Editing an antibody against an Enterococcus Mor domain protein

A glycine in the short loop between two helices marked the centre of the site, with a leucine and a tyrosine close by and basic side chains off to one side. The site belonged to a Mor transcription activator domain-containing protein from Enterococcus, and the binder was an antibody Fv. Every structure and binding outcome described here was predicted by computer, not measured.

Target sequence: MAYQNAFELLPEEIVKEIQKYVNSTILYIPKRSTERLPWGSKTASKELLRQRNQQIYQEYQLGKSTRELAGSYYMDIKSIQRIIRTIKKQC

Starting antibody: VH: QVQLVQSGAEVKKPGASVKVSCKASGYTFTDYYMHWVRQAPGQGLEWMGRIEPWDGDTKYAPRLQDRVTMTRDTSTSTVYMELSSLRSEDTAVYYCARIGFSGEDYWGQGTTVTVSS VL: DVVMTQSPLSLPVTLGQPASISCKSSQSLLVGGYGYALNWFQQRPGQSPRRLIYWASKRVSGVPDRFSGSGSGTDFTLKISRVEAEDVGVYYCMQNLDGRLTFGQGTRLEIK

Predicted structure:
Amino acid sequence: MAYQNAFELLPEEIVKEIQKYVNSTILYIPKRSTERLPWGSKTASKELLRQRNQQIYQEYQLGKSTRELAGSYYMDIKSIQRIIRTIKKQC
Amino acid sequence: QVQLVQSGAEVKKPGASVKVSCKASGYTFTDYYMHWVRQAPGQGLEWMGRIEPWDGDTKYAPRLQDRVTMTRDTSTSTVYMELSSLRSEDTAVYYCARIGFSGEDYWGQGTTVTVSS
Amino acid sequence: DVVMTQSPLSLPVTLGQPASISCKSSQSLLVGGYGYALNWFQQRPGQSPRRLIYWASKRVSGVPDRFSGSGSGTDFTLKISRVEAEDVGVYYCMQNLDGRLTFGQGTRLEIK
């Protein structure tokens, strides 16, 4: 799973409020309750995984090592290699 | 600490083949793919291709695809580049290089290949 | 196939003066979320190349701040604010958009 820097996404004041409770960690921010995905919850999860895997492959093509990718996405190297092999078969 | 050490200079006749080695040390060999880049005398840099050491997969420059083969030996942390049907135009210095996503790069010392009758 | 075109190919510069090298690609080098897949390399006489700039404008660690890169789309520039004697060599732009590398022809920088 890829992560993004909170300072790049949120106002500094909001990040500082979050830092009162947690620090140096990764947070999952769920979708707002007003966003509807009733039958599409599994489809949304599949799409997020597909987008993650495409990003992994793009970074790999740009010179990121399998070890760097494993660290960035909190995955083992074998899982990164499997994703890369799978995408290569589809190309 | 990362080092790429290449095999020595070669003199070949037209029509022969040459195989240049590049031994990697100072990092986990299978984590990073390796590029081969050559440079004819007085000329610019020409990318030849790359190899992924963990599975041996390769991509080659279209101009060389019919004549170049890249392989690796994970037990010795060594990549090889073989160029067949040599021509005088193949006279060059051949480099292996690890060119990373985050700016750092490492190059071998270069291997001079001379093709002359 | 991405073609990289440099100008000028020869650049005589007076010591202490600025230098500027242009690089054009035959297609956009934009990578969403990251910037432009454009790199600058230096090759000093008798040495292997080394990377100076990646992502069009990021300096590699240890590269002096007199080197800077800029540009967008297909048009990129390497600048040396004050040329020093150690800057003599050939400079190459290189694209790495899809894991295939393409170099420009090179710009030979010489000091008068």
């Amino acid at each position: 799973m890829a992560y993004q820097n909170a300072f790049e996404l949120l106002p500094e004041e909001i990040v500082k409020e979050i830092q009162k409770y947690v620090n140096s960690t990764i947070l999952y921010i769920p979708k707002r309750s007003t966003e509807r995905l009733p039958w599409g919850s599994k489809t949304a999860s599949k799409e997020l995984l597909r987008q993650r895997n495409q990003q992994i492959y793009q970074e790999y093509q740009l010179g990121k090592s399998t070890r760097e990718l494993a660290g960035s996405y909190y995955m083992d190297i074998k899982s990164i290699q499997r994703i890369i092999r799978t995408i290569k078969k589809q190309c | 600490q990362v080092q790429l050490v290449q095999s020595g200079a070669e003199v070949k006749k037209p029509g022969a083949s040459v195989k240049v080695s590049c031994k990697a040390s100072g990092y986990t060999f299978t984590d990073y793919y390796m590029h081969w880049v050559r440079q004819a005398p007085g000329q610019g840099l020409e990318w030849m291709g790359r190899i992924e050491p963990w599975d041996g997969d390769t991509k080659y420059a279209p101009r060389l695809q019919d004549r170049v083969t890249m392989t690796r030996d994970t037990s010795t942390s060594t990549v090889y580049m073989e160029l067949s049907s040599l021509r005088s135009e193949d006279t060059a210095v051949y480099y292996c290089a690890r060119i990373g996503f985050s700016g750092e790069d490492y190059w071998g010392q270069g291997t001079t290949v001379t093709v002359s009758s | 196939d991405v073609v990289m075109t440099q100008s000028p190919l020869s650049l005589p510069v007076t010591l202490g003066q600025p230098a500027s090298i242009s690089c054009k690609s035959s297609q956009s080098l934009l990578v969403g979320g990251y910037g432009y897949a454009l790199n600058w390399f230096q090759q000093r006489p008798g040495q292997s190349p080394r990377r100076l700039i990646y992502w069009a404008s990021k300096r590699v660690s240890g590269v002096p701040d007199r080197f800077s890169g800029s540009g967008s789309g297909t048009d990129f520039t390497l600048k040396i604010s004050r040329v020093e004697a150690e800057d003599v060599g050939v400079y190459y732009c290189m694209q790495n958009l899809d894991g295939r590398l393409t170099f420009g022809q090179g710009t030979r920088l010489e000091i008068k």

Residues were numbered sequentially along each chain, not by an antibody scheme. At the start, heavy-chain Phe101 lay across target Leu62, Gly63 and Lys64, while CDR-H1 met the stretch from Ser65 to Arg67. CDR-H2 faced target Tyr60 and the helix bearing Arg85 and Lys88, and the light chain covered the helix end from Gln58 to Leu62. Each round made one edit to the parent sequence, meaning the best design so far, and was judged against it.

Round 1 made the heavy-chain edit F101D in CDR-H3, and computed binding went down sharply. The phenylalanine had rested against target Leu62, Gly63 and Lys64, with a backbone hydrogen bond to Gly63. With aspartate, the antibody could not be placed reliably. A short, charged side chain was probably a poor cover for this largely nonpolar patch.

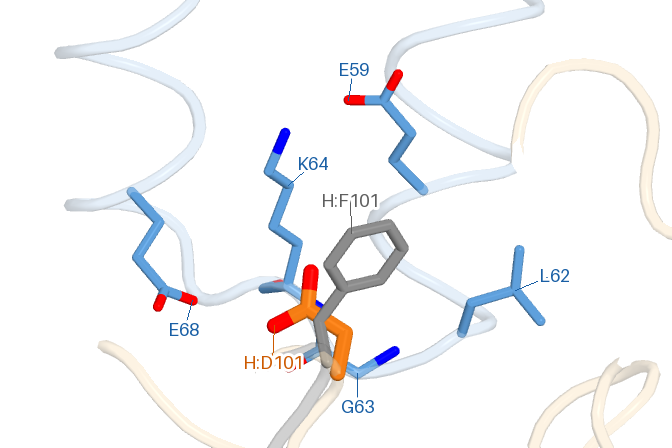
Heavy-chain F101D laid onto the parent's pose, with the old side chain gray, the new one orange, and target Glu59, Leu62, Gly63, Lys64 and Glu68 blue. Dashes in these pictures mark polar contacts in a single prediction; a bond that most other predictions lack is treated as absent in the text.

In round 2, heavy-chain D31S in CDR-H1 left computed binding about level. Serine gave up the aspartate's packing and salt bridge with target Arg67, but kept the backbone hydrogen bond to Thr66 and added another bond to that residue. The exchange appeared to be even, and the parent sequence stood.

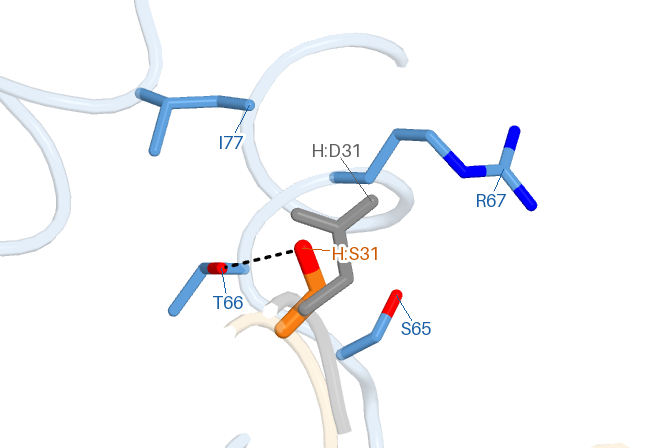
Heavy-chain D31S beside target Ser65, Thr66, Arg67 and Ile77.

Round 3 tried light-chain L97H in CDR-L3, which was predicted to be harmless. Leucine and histidine each only grazed target Leu62, so there was probably little to win or lose. The edit was not kept.

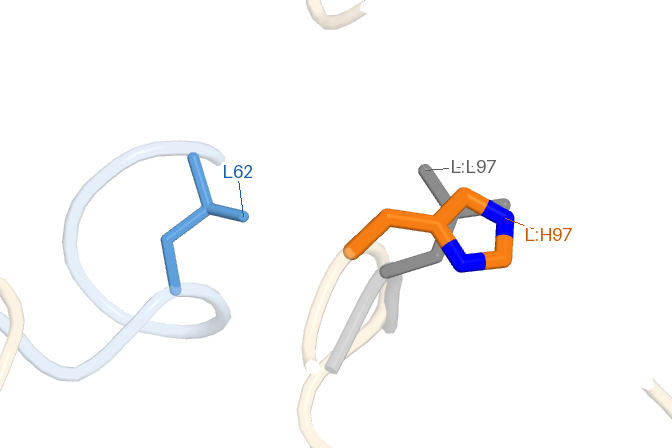
Light-chain L97H near target Leu62.

Heavy-chain Y32N in CDR-H1, the edit of round 4, was predicted to boost binding. Tyrosine had simply leaned on target Ser65. Asparagine kept that contact and hydrogen-bonded to the backbone of Gly63 and Lys64. Nearby, heavy-chain Phe101 gained contact with target Glu59, while heavy-chain Tyr33 lost its bond to the Tyr60 backbone and its contact with Gly63. Loops often leave backbone groups unpaired, and a short amide seemed well suited to reach them. This variant became the parent sequence.

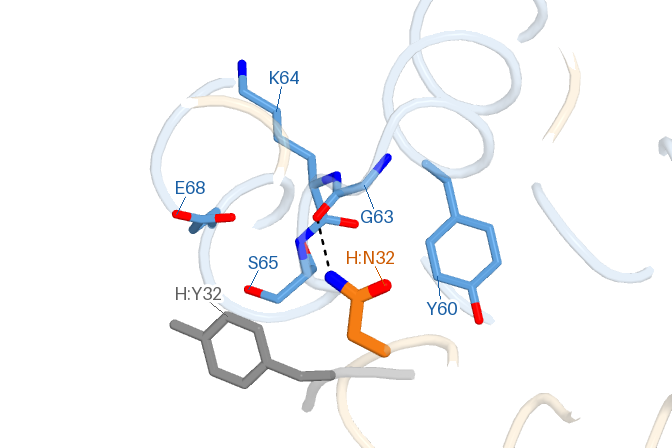
Heavy-chain Y32N with target Tyr60, Gly63, Lys64, Ser65 and Glu68.

Round 5 introduced light-chain Y36N in CDR-L1, with no clear change in predicted binding. Neither residue touched the target consistently. Packing lapsed between heavy-chain Asn32 and target Ser65, heavy-chain Phe101 and target Glu59, and light-chain Val31 and target Gln58, which suggested that those contacts mattered little. The tyrosine stayed.

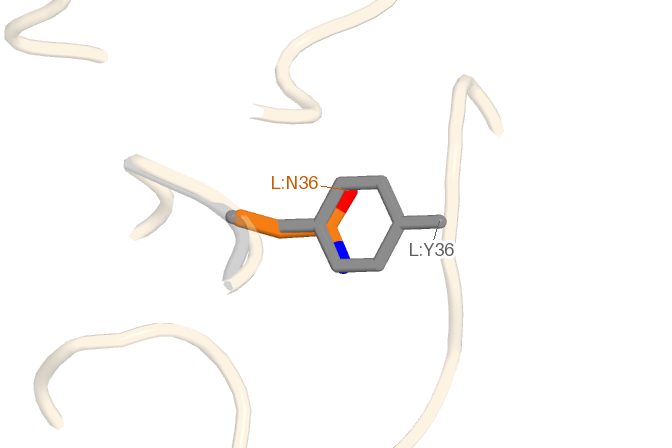
Light-chain Y36N, with the parent laid onto the new pose and no target residue near enough to draw.

In round 6, light-chain G99N in CDR-L3 was predicted to be neutral. The glycine's backbone had hydrogen-bonded to that of target Gln61. Asparagine merely brushed Gln61, and neighbouring light-chain Asp98 also lost its bond there. Heavy-chain Phe101 lost contact with target Glu59, but heavy-chain Asn32 settled against Tyr60 and Gly63, perhaps in compensation. The edit was set aside.

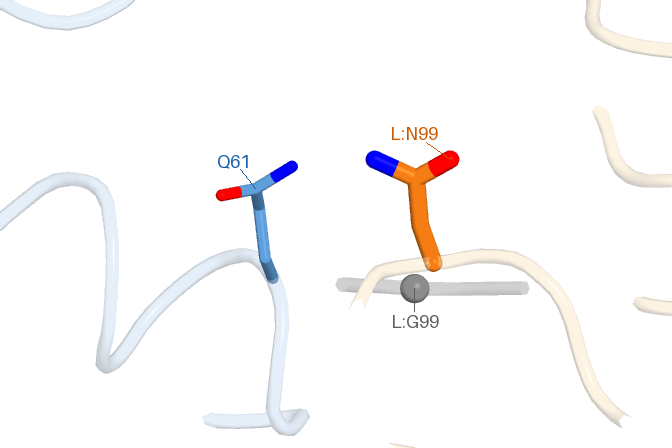
Light-chain G99N beside target Gln61.

Round 7 tested heavy-chain F101L and gave a predicted loss. Leucine preserved the contacts with target Leu62, Gly63 and Lys64, including the backbone hydrogen bond, but did not reach Glu59. Light-chain Val31 lost target Gln58, while heavy-chain Tyr33 regained Gly63. Since the Glu59 and Gln58 contacts had lapsed harmlessly before, the likelier explanation was that a broad, flat ring covered the loop better than a smaller, branched side chain.

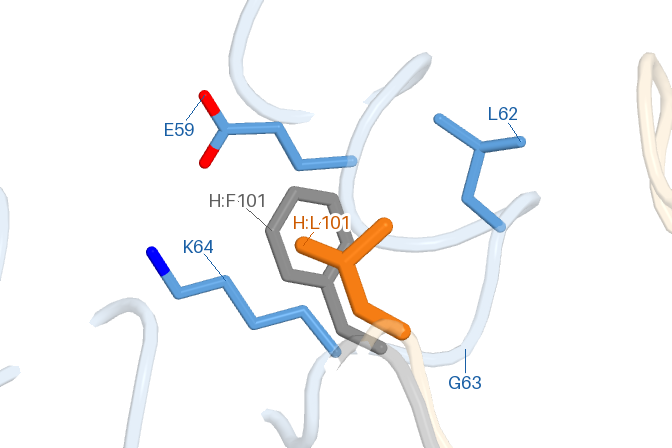
Heavy-chain F101L against target Glu59, Leu62, Gly63 and Lys64.

With heavy-chain W54D in CDR-H2, in round 8, computed binding went up. Tryptophan had hydrogen-bonded to target Tyr60 and lain against Gln81, Ile84 and Arg85. Aspartate traded these for a salt bridge with Arg85. Elsewhere, heavy-chain Asn32 left target Ser65 to contact Tyr60 and Gly63 and bond to the Tyr60 backbone, and heavy-chain Asp31 lost its salt bridge with Arg67. This basic helix seemed to reward opposite charge more than bulk, though the shift in CDR-H1 may have contributed. The edit was carried forward.

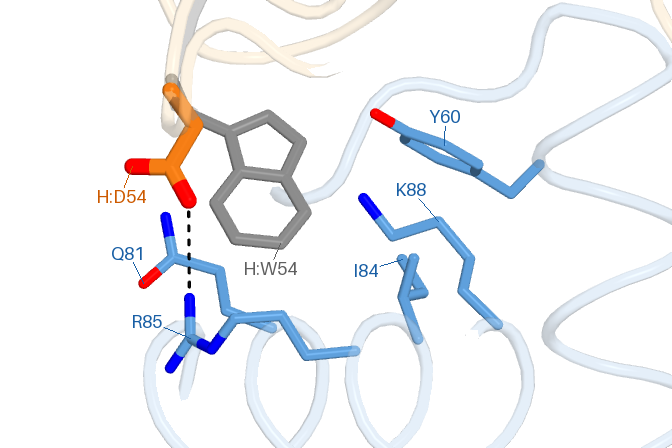
Heavy-chain W54D with target Tyr60, Gln81, Ile84, Arg85 and Lys88.

Round 9 made heavy-chain G100N in CDR-H3, a large predicted loss. Glycine had only skimmed target Leu62 and Gly63, and asparagine skimmed Gly63 alone. Light-chain Gly99 lost its backbone bond to target Gln61, while heavy-chain Glu104 no longer sat near the like charge of target Glu68. These contacts did not explain so large an effect. Possibly the loop needed glycine's small size or backbone freedom to position the adjacent phenylalanine.

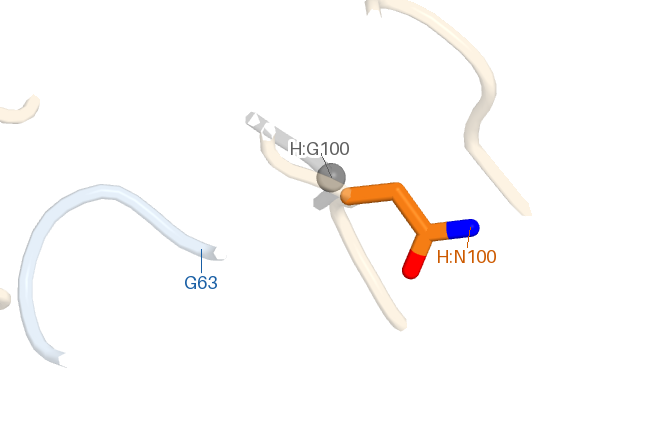
Heavy-chain G100N near target Gly63.

Heavy-chain F101Q, in round 10, was predicted to diminish binding greatly. Where phenylalanine had covered target Leu62 through Lys64 and bonded to the Gly63 backbone, glutamine yielded no trustworthy model of the complex. Because glutamine is neutral, charge alone could not account for the losses at this position. The missing aromatic surface was a better common explanation.

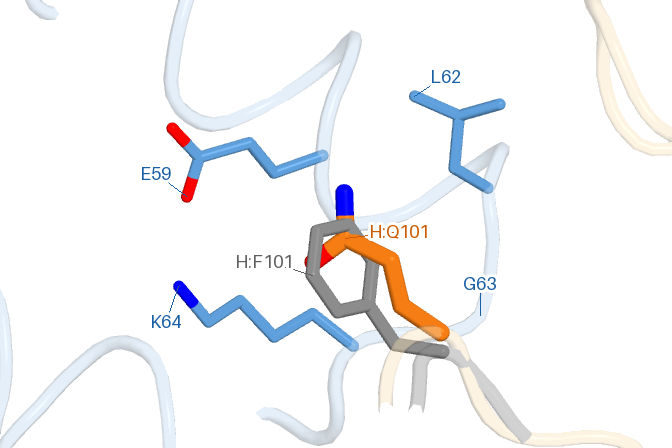
Heavy-chain F101Q with target Glu59, Leu62, Gly63 and Lys64.

In round 11, heavy-chain D55E in CDR-H2 was predicted to be harmful. Glutamate kept the aspartate's salt bridge with target Lys88 and added packing and a salt bridge with Arg85, while heavy-chain Glu52 ceased to pack against Lys88. The contacts did not readily explain the loss. The longer side chain may have crowded its acidic neighbours or cost more to hold still.

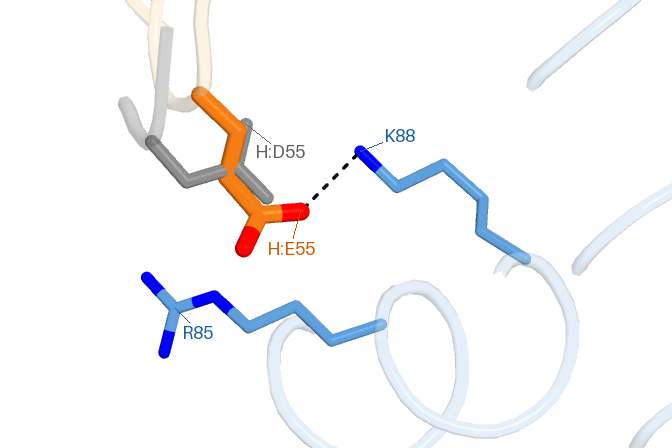
Heavy-chain D55E beside target Arg85 and Lys88.

Round 12 brought light-chain V31I in CDR-L1, and computed binding went down. Both side chains rested on target Leu62, but the variant lacked the backbone hydrogen bond between heavy-chain Phe101 and target Gly63. Since both antibody chains met at Leu62, extra bulk on one side may have disturbed the fit on the other.

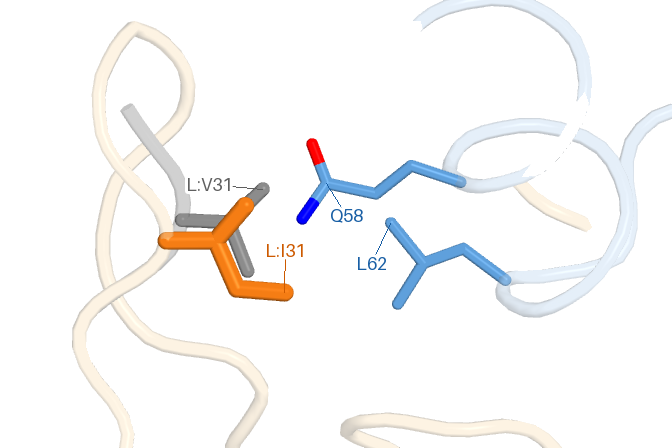
Light-chain V31I with target Gln58 and Leu62.

Round 13 tested heavy-chain E52D in CDR-H2 and gave a predicted gain. Aspartate retained the hydrogen bond and packing with target Tyr60 and the salt bridge with Lys88, though it no longer lay against the lysine. Heavy-chain Asp57 took up that packing, and heavy-chain Asp55 came to rest on target Arg85. The shorter acid apparently let the loop sit more snugly against the helix. The variant became the parent sequence.

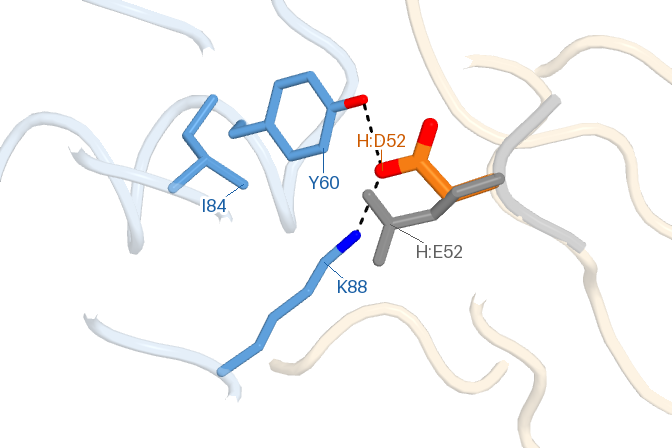
Heavy-chain E52D with target Tyr60, Ile84 and Lys88.

In round 14, heavy-chain D52I sent computed binding far down. Isoleucine touched target Tyr60 and Lys88 but could supply neither the hydrogen bond nor the salt bridge. Heavy-chain Tyr33 gained a bond to the backbone of target Gln61, and heavy-chain Asp31 lost contact with Ser65. Nonpolar packing seemed no substitute for a carboxylate beside a hydroxyl and a positive charge.

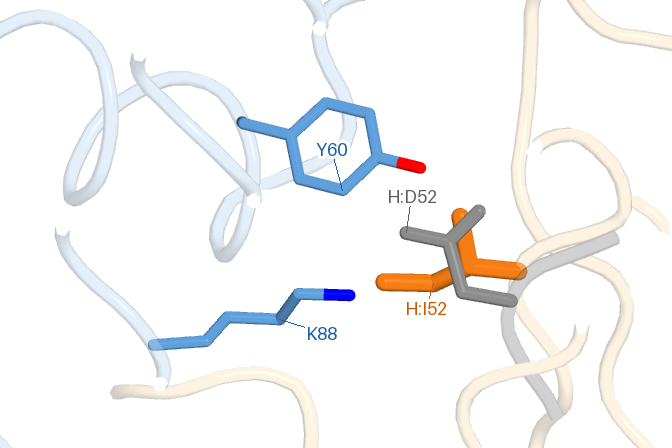
Heavy-chain D52I beside target Tyr60 and Lys88.

Round 15 made heavy-chain N32Y, which was predicted to diminish binding. The restored tyrosine returned to target Ser65, giving up the asparagine's bonds to the backbone of Tyr60 and Lys64 and its packing against Tyr60 and Gly63. Heavy-chain Asp55 also slipped off target Arg85. The preference seen in round 4 thus held after CDR-H2 had changed.

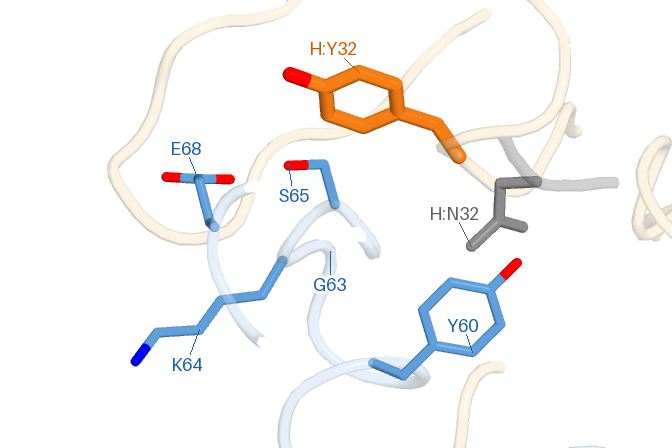
Heavy-chain N32Y with target Tyr60, Gly63, Lys64, Ser65 and Glu68.

Light-chain Y34H in CDR-L1, tried in round 16, was predicted to be harmless. Like tyrosine, histidine lay against target Glu59 and hydrogen-bonded to it, so either polar ring seemed to serve. Heavy-chain Phe101 and light-chain Val31 regained target Glu59 and Gln58 respectively, while heavy-chain Asp55 lost Arg85. The parent sequence was retained.

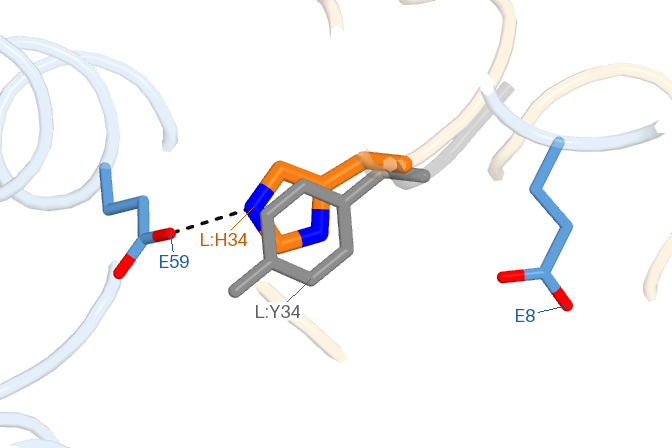
Light-chain Y34H with target Glu8 and Glu59, the parent laid onto the new pose.

Round 17 introduced heavy-chain D52G, and the predicted loss was large. Glycine scarcely reached target Tyr60, and both the hydrogen bond to it and the salt bridge with Lys88 vanished. Heavy-chain Tyr33 and Asp55 lost their packing against target Gln61 and Arg85 respectively. As a bulky replacement and a tiny one had fared alike, the missing carboxylate was the likely cause.

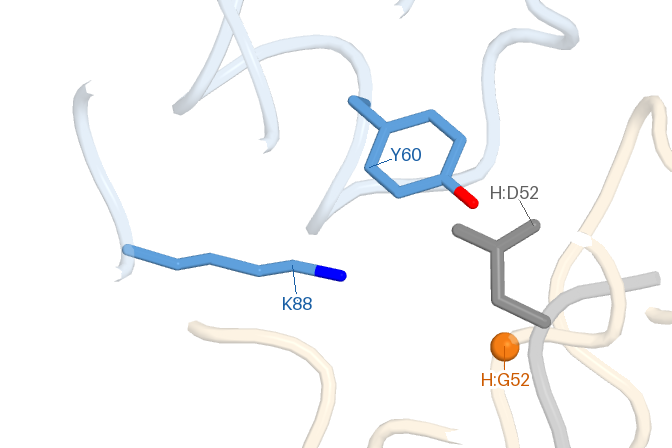
Heavy-chain D52G beside target Tyr60 and Lys88.

In round 18, heavy-chain F101D was applied to the current parent sequence, and computed binding went down steeply. As in round 1, removing the ring that covered target Leu62, Gly63 and Lys64 left no dependable pose. The edits adopted in between apparently could not make up for it.

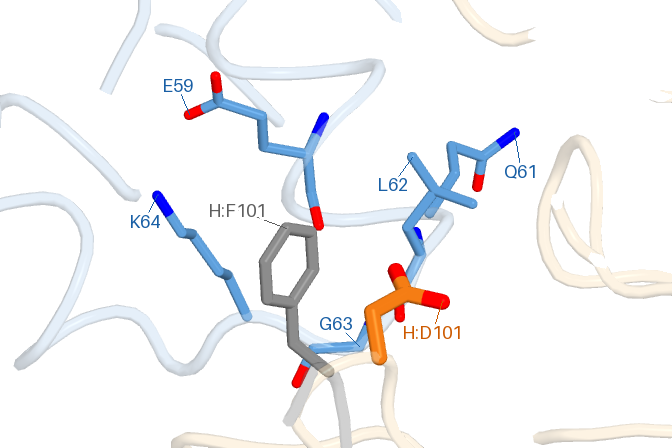
Heavy-chain F101D laid onto the parent's pose, with target Glu59, Gln61, Leu62, Gly63 and Lys64.

The best design overall was the one from round 13, carrying heavy-chain Y32N, E52D and W54D with an unchanged light chain. Its interface was modelled with confidence, and its predicted binding was far better than that of the starting antibody.

Final antibody: VH: QVQLVQSGAEVKKPGASVKVSCKASGYTFTDNYMHWVRQAPGQGLEWMGRIDPDDGDTKYAPRLQDRVTMTRDTSTSTVYMELSSLRSEDTAVYYCARIGFSGEDYWGQGTTVTVSS VL: DVVMTQSPLSLPVTLGQPASISCKSSQSLLVGGYGYALNWFQQRPGQSPRRLIYWASKRVSGVPDRFSGSGSGTDFTLKISRVEAEDVGVYYCMQNLDGRLTFGQGTRLEIK

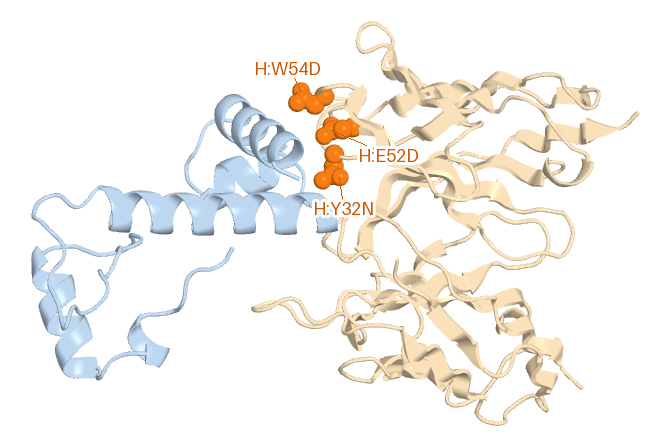
The whole final complex, with the target pale blue, the antibody pale orange, and the side chains from heavy-chain Y32N, E52D and W54D as orange spheres.

Over the target's loop, the predictions favored phenylalanine at heavy-chain position 101, covering Leu62, Gly63 and Lys64, with glycine before it at position 100. They also favored a short amide, asparagine, at heavy-chain position 32, where it could bond to the target's backbone. Facing target Tyr60, Arg85 and Lys88, they favored short acids: aspartate at heavy-chain positions 52, 54 and 55, alongside Asp57, which was never varied. On the light chain, valine suited position 31 beside target Leu62, and either tyrosine or histidine suited position 34 beside Glu59.

The single edits at heavy-chain position 31 and light-chain positions 36, 97 and 99 made little computed difference. The changes to avoid most, by these predictions, were a polar side chain at heavy-chain 101, asparagine at heavy-chain 100 and removal of the acid at heavy-chain 52. Even one extra carbon was disfavored at heavy-chain 52 and 55 and at light-chain 31, so the modelled site asked for side chains of the appropriate size as well as the appropriate chemistry.